User: Which surface of the target does this nanobody cover? The target is a single-stranded DNA-binding protein from Nitrospira.

Target: MTYAHVELVGRVATTPVCAAVGARRVTNLRVAIDRPIQATRPGHTPPLFLSVCIWDHALDHQLPSLTKGQTVKVTGRLDTRTSAHTGLTYTHVVTDHIELMPPEVHRRAA

Starting nanobody: QVQLQESGGGLVQAGGSLRLSCAASGNIFNILIMGWYRQAPGKERELVASIASNGRTYYADSVKGRFTISRDNAKNTVYLQMNSLKPEDTAVYYCAAAAPVGPFFDPKNGSGYDYWGQGTQVTVSS

Predicted starting complex, target first:
Amino acid sequence: MTYAHVELVGRVATTPVCAAVGARRVTNLRVAIDRPIQATRPGHTPPLFLSVCIWDHALDHQLPSLTKGQTVKVTGRLDTRTSAHTGLTYTHVVTDHIELMPPEVHRRAA
Amino acid sequence: QVQLQESGGGLVQAGGSLRLSCAASGNIFNILIMGWYRQAPGKERELVASIASNGRTYYADSVKGRFTISRDNAKNTVYLQMNSLKPEDTAVYYCAAAAPVGPFFDPKNGSGYDYWGQGTQVTVSS
């Protein structure tokens, strides 16, 4: 058995957008994850940007509305999906769990 | 940043035709979708047509067969050819562009578009 599980902590980089897919709803956003700045060229290492989707069954009723700039922890699986409208294929995280993290002081290395 | 410049609106009699243009400039490398929305007074913006970077199009049911969206990649310009115009097509037409964040882009959801033009008025008299 093979699988791709993801755990990440990052900042919401786009305003979350909700879309209807049949009878279900999905929220799409991009998460920015800082890369280590041990490199000798600060400012030339852009964040890692990951597409994240959150189906409505994975949203906790207690979770406040997500907004750009918030720090989140996301766990889920890595998967691919072809956009019905554009025909473009994305690799993205399908969320199992998402929670807001406290605002954090900038952290540069693991 | 991306700037969108519409042109081609105006007054036309029912049954007539207009062609709208939208030129995109600036940092356009991640723009994968361009399209046209319209808004009549007192109504919400609604999608008219969209075109993806691979040429795939989408049309609202109300305009299928009458309107044609196309793009000129060399000029970063999209066009909306509007034929057989009806008074109910009267609206401000907005160009919109998107860099979709994932596969669930919904062309009818205006919140998914990152950039908007100022709008051009189309008035169809009967």
């Amino acid at each position: 058995m093979t699988y791709a599980h993801v755990e990440l902590v990052g900042r919401v980089a786009t305003t979350p957008v909700c879309a209807a897919v049949g009878a279900r709803r999905v929220t799409n956003l991009r998460v920015a994850i800082d890369r280590p700045i041990q490199a000798t060229r600060p400012g030339h290492t852009p964040p890692l940007f990951l597409s994240v989707c959150i189906w409505d069954h994975a949203l906790d009723h207690q979770l406040p509305s997500l907004t750009k700039g918030q720090t989140v922890k996301v766990t889920g699986r890595l998967d691919t999906r072809t956009s019905a409208h554009t025909g473009l294929t994305y690799t993205h995280v399908v969320t199992d769990h998402i929670e807001l993290m406290p605002p954090e002081v900038h952290r540069r290395a693991a | 940043q991306v700037q969108l410049q519409e042109s081609g609106g105006g007054l036309v009699q029912a049954g007539g035709s207009l062609r709208l243009s939208c030129a995109a400039s600036g940092n356009i490398f991640n723009i994968l979708i361009m399209g046209w929305y319209r808004q009549a007074p007192g109504k919400e913006r609604e999608l008219v047509a969209s075109i993806a970077s691979n040429g795939r199009t989408y049309y609202a049911d109300s305009v299928k067969g009458r309107f044609t969206i196309s793009r000129d990649n060399a000029k970063n310009t999209v066009y909306l050819q509007m034929n057989s115009l009806k008074p109910e097509d009267t609206a401000v037409y907005y160009c919109a562009a998107a860099a979709p964040v994932g596969p669930f882009f919904d062309p009818k959801n205006g919140s998914g578009y990152d950039y908007w033009g100022q709008g051009t008025q189309v008035t169809v008299s009967s």

Reply: It covers a face of strands bearing the target's N28, R30, W55 and Y90, plus the neighboring loop from A84 to T86. The binder's CDR3 lies across the strands, while CDR1 and CDR2 meet the loop and nearby L88. Numbering is sequential along each chain, with no antibody scheme. All structures and binding effects here are model predictions, so experiments could tell a different story.

User: What does F104->N, in the binder's CDR3, do?

Reply: The modelled interaction gets weaker. F104 nestles among the target's V21, V26, N28, C53, W55, R81 and H92, whereas the asparagine candidate has no reliable placement. A small polar amide probably suits this largely hydrophobic patch poorly.

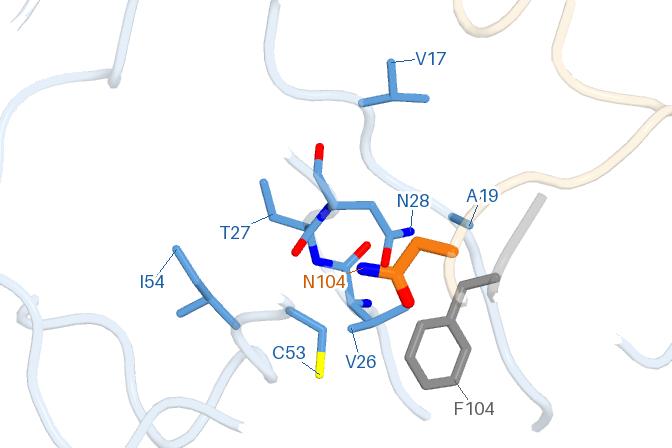
F104->N overlaid on the incumbent's pose near V26, N28 and C53, with the old side chain gray, the new one orange and target residues blue. Here and below, any dashes link polar atoms that lie close in one sampled model; the text goes by what most predictions agree on, which may be fewer bonds.

User: And F104->L?

Reply: This is a predicted loss too, with the binder's position uncertain. Leucine keeps the hydrophobic character, which suggests that the patch around the target's W55 also needs the ring's size or flat shape.

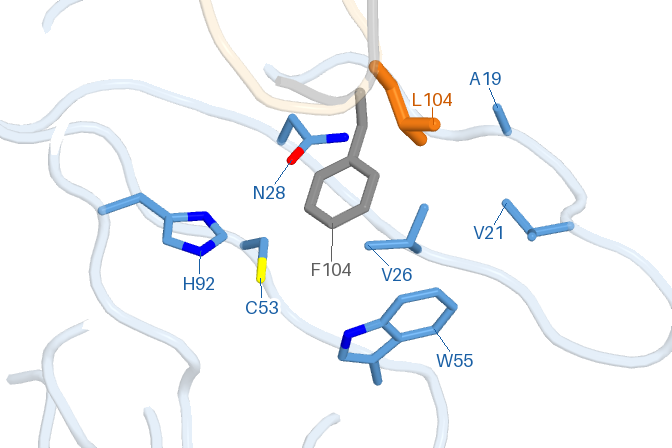
F104->L beside the target's V21, V26, C53 and W55.

User: How does P107->L, further along CDR3, fare?

Reply: It weakens the modelled interaction. P107 rests against the target's H85, and with leucine no dependable pose emerges. Proline restricts the backbone, so it may help shape the loop.

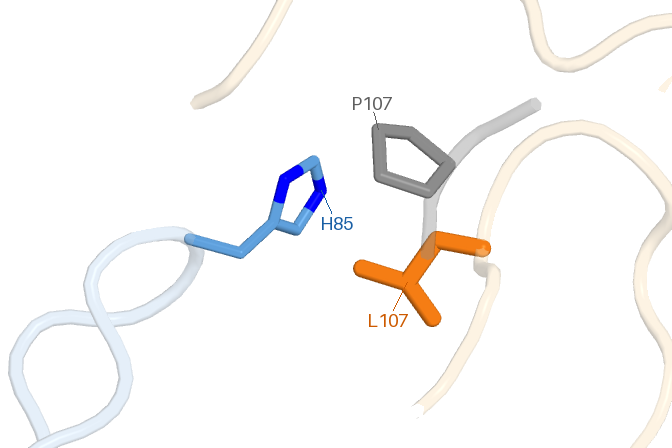
P107->L next to the target's H85.

User: What about G102->R, also in CDR3?

Reply: The prediction is a loss. G102 only grazes the target's S51 and Y90, yet arginine leaves the docking unresolved. There may be little room for a side chain here.

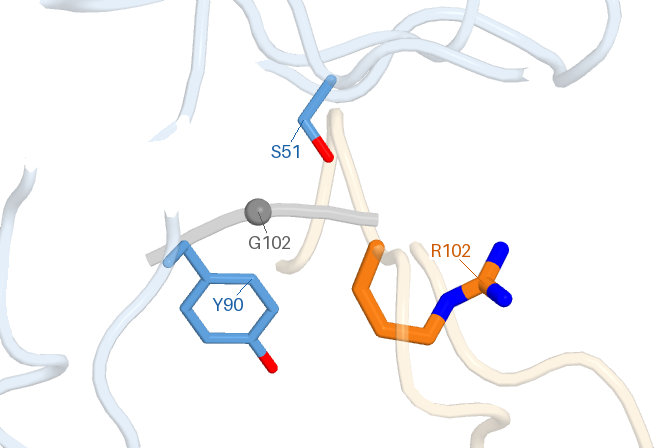
G102->R overlaid on the incumbent's pose, near the target's S51 and Y90.

User: And its neighbor, P103->Y?

Reply: Modelled binding gets weaker. P103 fits against the target's R81, S83, Y90 and H92, and its backbone hydrogen-bonds to S83. The tyrosine candidate cannot be placed with confidence, perhaps because it replaces a compact, rigid ring with a bulky one.

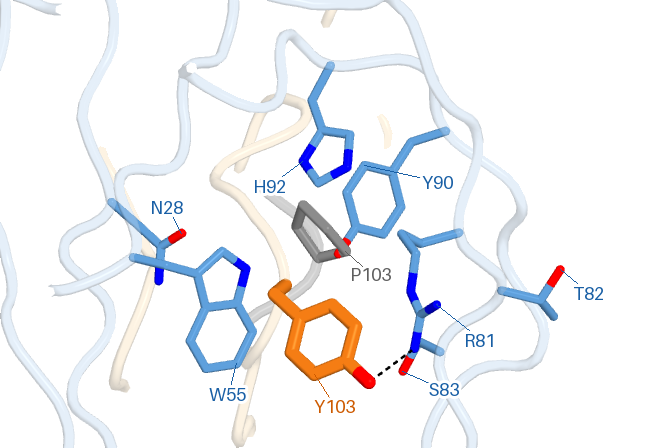
P103->Y among the target's R81, S83, Y90 and H92.

User: What happens with R56->T in CDR2?

Reply: The modelled interaction is essentially unchanged, so the incumbent stays. R56 hydrogen-bonds to the target's A84 backbone and leans on H85 and T86. Threonine touches T86 and bonds to its backbone instead, apparently an even trade.

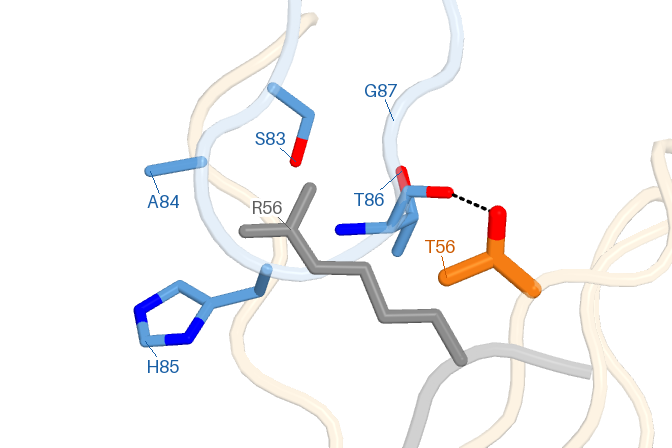
R56->T at the target's A84, H85 and T86.

User: What does P103->A give?

Reply: A predicted loss, without a trustworthy pose. Both alanine and tyrosine fall short, so bulk alone is not the explanation. Proline's rigidity and its fit against the target's Y90 and H92 probably matter.

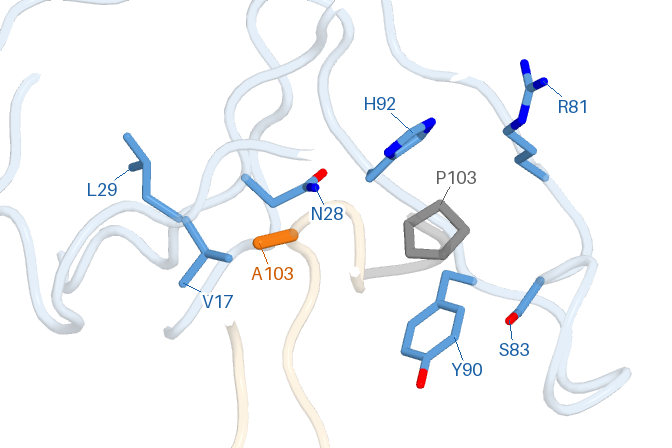
P103->A overlaid on the incumbent's pose, near the target's R81, Y90 and H92.

User: And G102->A?

Reply: The modelled interaction weakens. Adding just a methyl group near the target's S51 and Y90 leaves the placement uncertain. Space may be tight, or the loop may need a backbone conformation that glycine adopts most easily.

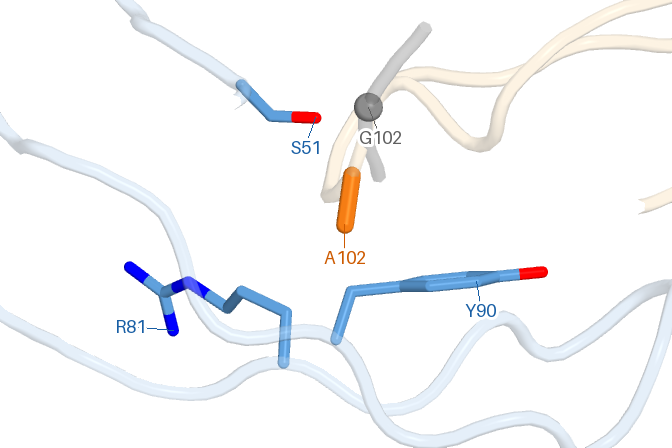
G102->A near the target's S51, R81 and Y90.

User: How do R56->H, V101->K and G102->I fare together?

Reply: They bring a predicted loss, and no clear pose. In the incumbent, V101 lies against the target's T14, N28, L29 and R30, with a backbone hydrogen bond to S51. Lysine would put positive charge near R30, but the candidate also gives up the glycine and R56's bond to the target loop, so no single mutation can be blamed.

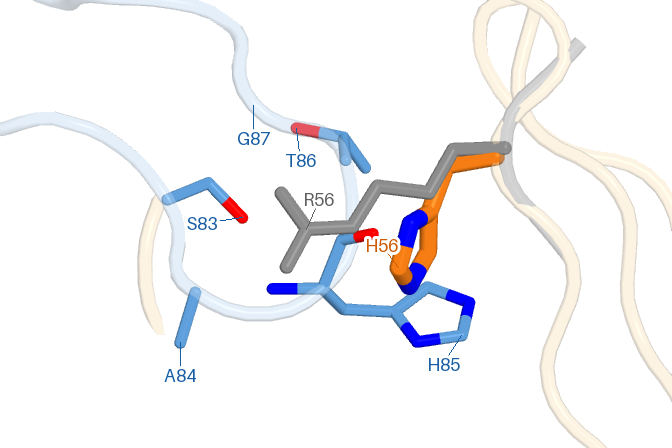
R56->H overlaid on the incumbent's pose, beside the target's A84, H85 and T86.

User: What about G102->I, P103->W and F105->R, all in CDR3?

Reply: Predicted binding is weaker, and the arrangement is unresolved. F105 only brushes the target's H85 in the incumbent. Replacing both the glycine and the proline with large residues could be enough to disturb the loop, so arginine's effect is unknown.

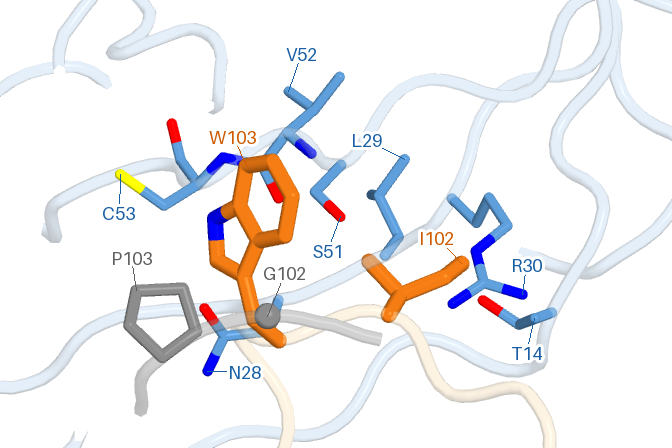
P103->W and G102->I overlaid on the incumbent's pose, near the target's N28, R30 and S51.

User: And N54->G and Y58->L in CDR2, with G112->K in CDR3?

Reply: The result is a predicted loss, with no convincing placement. N54 hydrogen-bonds to the target's T86 backbone, and glycine lacks the amide side chain for that. Y58 makes no lasting contact and G112 just skims the target's V17, but their mutations could also contribute.

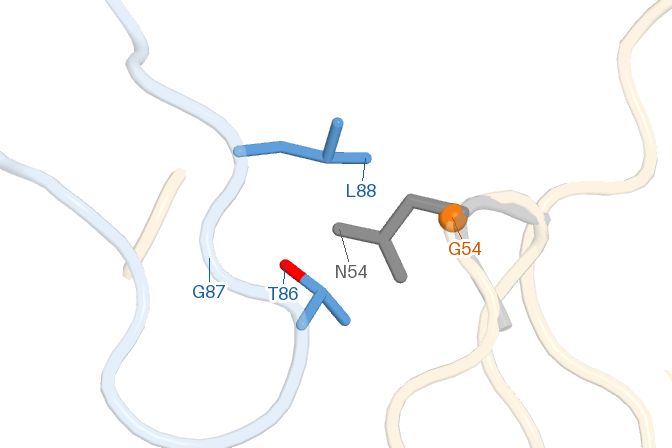
N54->G overlaid on the incumbent's pose, by the target's T86, G87 and L88.

User: What does F29->S do in CDR1?

Reply: The modelled interaction gets stronger, and this candidate becomes the incumbent. Neither phenylalanine nor serine consistently touches the target, so contacts do not explain the gain. An indirect effect on CDR1's shape is possible.

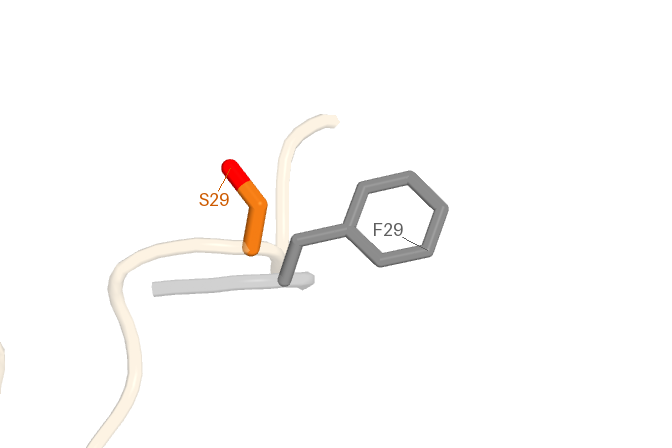
F29->S, with no target residue close enough to be drawn.

User: How about L32->D and I33->V in CDR1, with G112->F?

Reply: They give a large predicted gain, and all join the incumbent. Where L32 rested on the target's L88, D32 hydrogen-bonds to Y90, whose hydroxyl is a natural partner for a carboxylate. V33 has less contact with the target's T86 than isoleucine had. F112 covers the target's V17, A19 and N28, where glycine had no steady hold.

Elsewhere, the binder's N30 gains a hydrogen bond to the target's R30. The binder's P100 now lies against R30 and takes over the backbone bond to S51 from V101, which also leaves the target's N28 and L29. The new polar and hydrophobic contacts may both help, but no mutation is isolated.

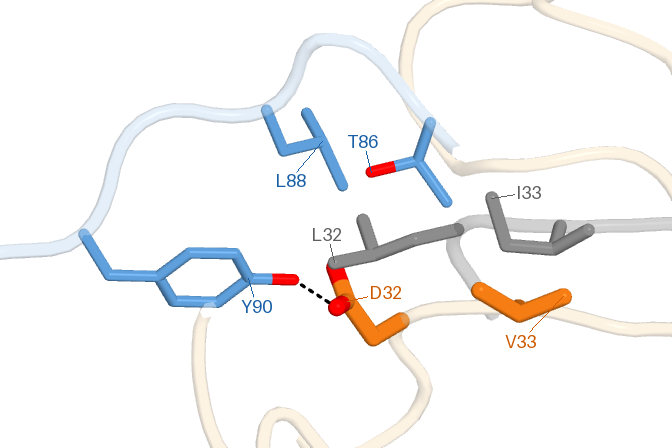
L32->D and I33->V near the target's T86, L88 and Y90.

User: What follows from F105->V?

Reply: A predicted loss. In the incumbent, F105 now sits against the target's T86, while valine turns up at V17 and N28 instead. Despite some new contacts elsewhere, the binder's F112 loses V17 and its N30 loses the bond to the target's R30. The larger ring may keep CDR3 properly arranged.

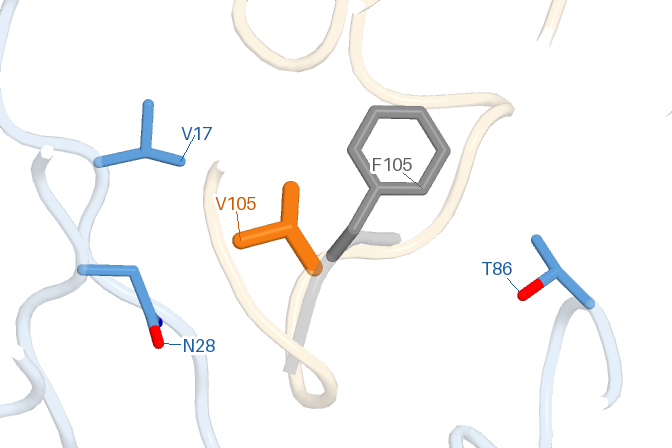
F105->V with the target's V17, N28 and T86.

User: And G102->T?

Reply: The modelled interaction gets weaker. Threonine touches and hydrogen-bonds to the target's N28, and the binder's R56 and F104 gain contacts too. However, the binder's N30 loses its bond to the target's R30, P100 its bond to S51, and V101 its contact with T14. A side chain here seems to displace its neighbors, consistent with the other replacements of this glycine.

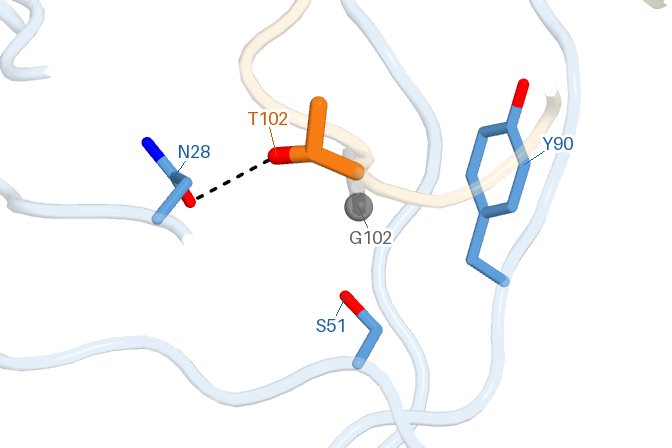
G102->T near the target's N28, S51 and Y90.

User: What does R56->K do?

Reply: It strengthens the modelled interaction and enters the incumbent. Both arginine and lysine lie against the target's T86 and carry positive charge, so the contacts offer no clear reason.

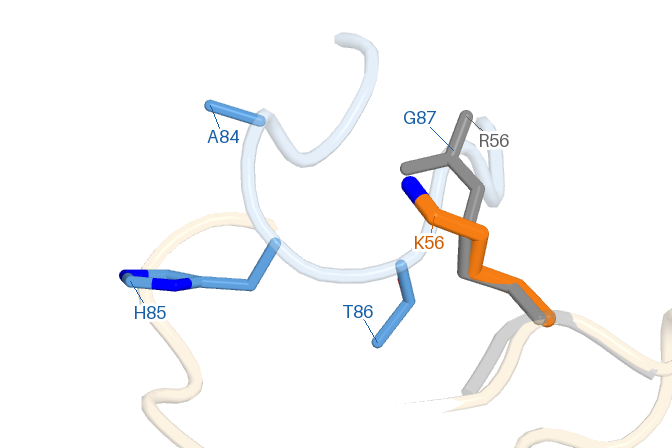
R56->K beside the target's A84, H85 and T86.

User: Which design comes out best overall?

Reply: The one carrying F29->S, L32->D, I33->V, R56->K and G112->F. It shows a large predicted gain over the start, although confidence in its interface is only moderate.

Final nanobody: QVQLQESGGGLVQAGGSLRLSCAASGNISNIDVMGWYRQAPGKERELVASIASNGKTYYADSVKGRFTISRDNAKNTVYLQMNSLKPEDTAVYYCAAAAPVGPFFDPKNGSFYDYWGQGTQVTVSS

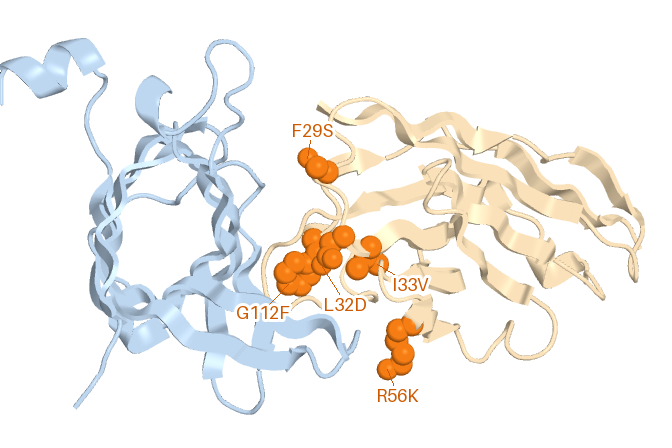
The final complex, with the target pale blue, the binder pale orange and side chains that differ from the start as orange spheres.

User: So what does this target want from a binder?

Reply: The predictions favor a CDR3 that keeps glycine at 102, proline at 103 against the target's Y90 and H92, and phenylalanine at 104 in the patch around V26, C53 and W55. They also favor the binder's F105 and P107 along the target loop.

Around that core, the best design has an aromatic F112 over the target's V17 and A19, and a carboxylate at D32 for the target's Y90, though these are supported only together with V33. Further hydrogen bonds join the binder's N30 and P100 to the target's R30, P100 to S51, N54 to T86, and D114 to T15. Serine at binder position 29 and lysine at 56 are favored for reasons the contacts leave open.

The predictions argue against adding a side chain at 102, replacing the proline at 103 or 107, and shrinking the ring at 104 or 105. A new contact is not enough if it costs neighboring residues theirs.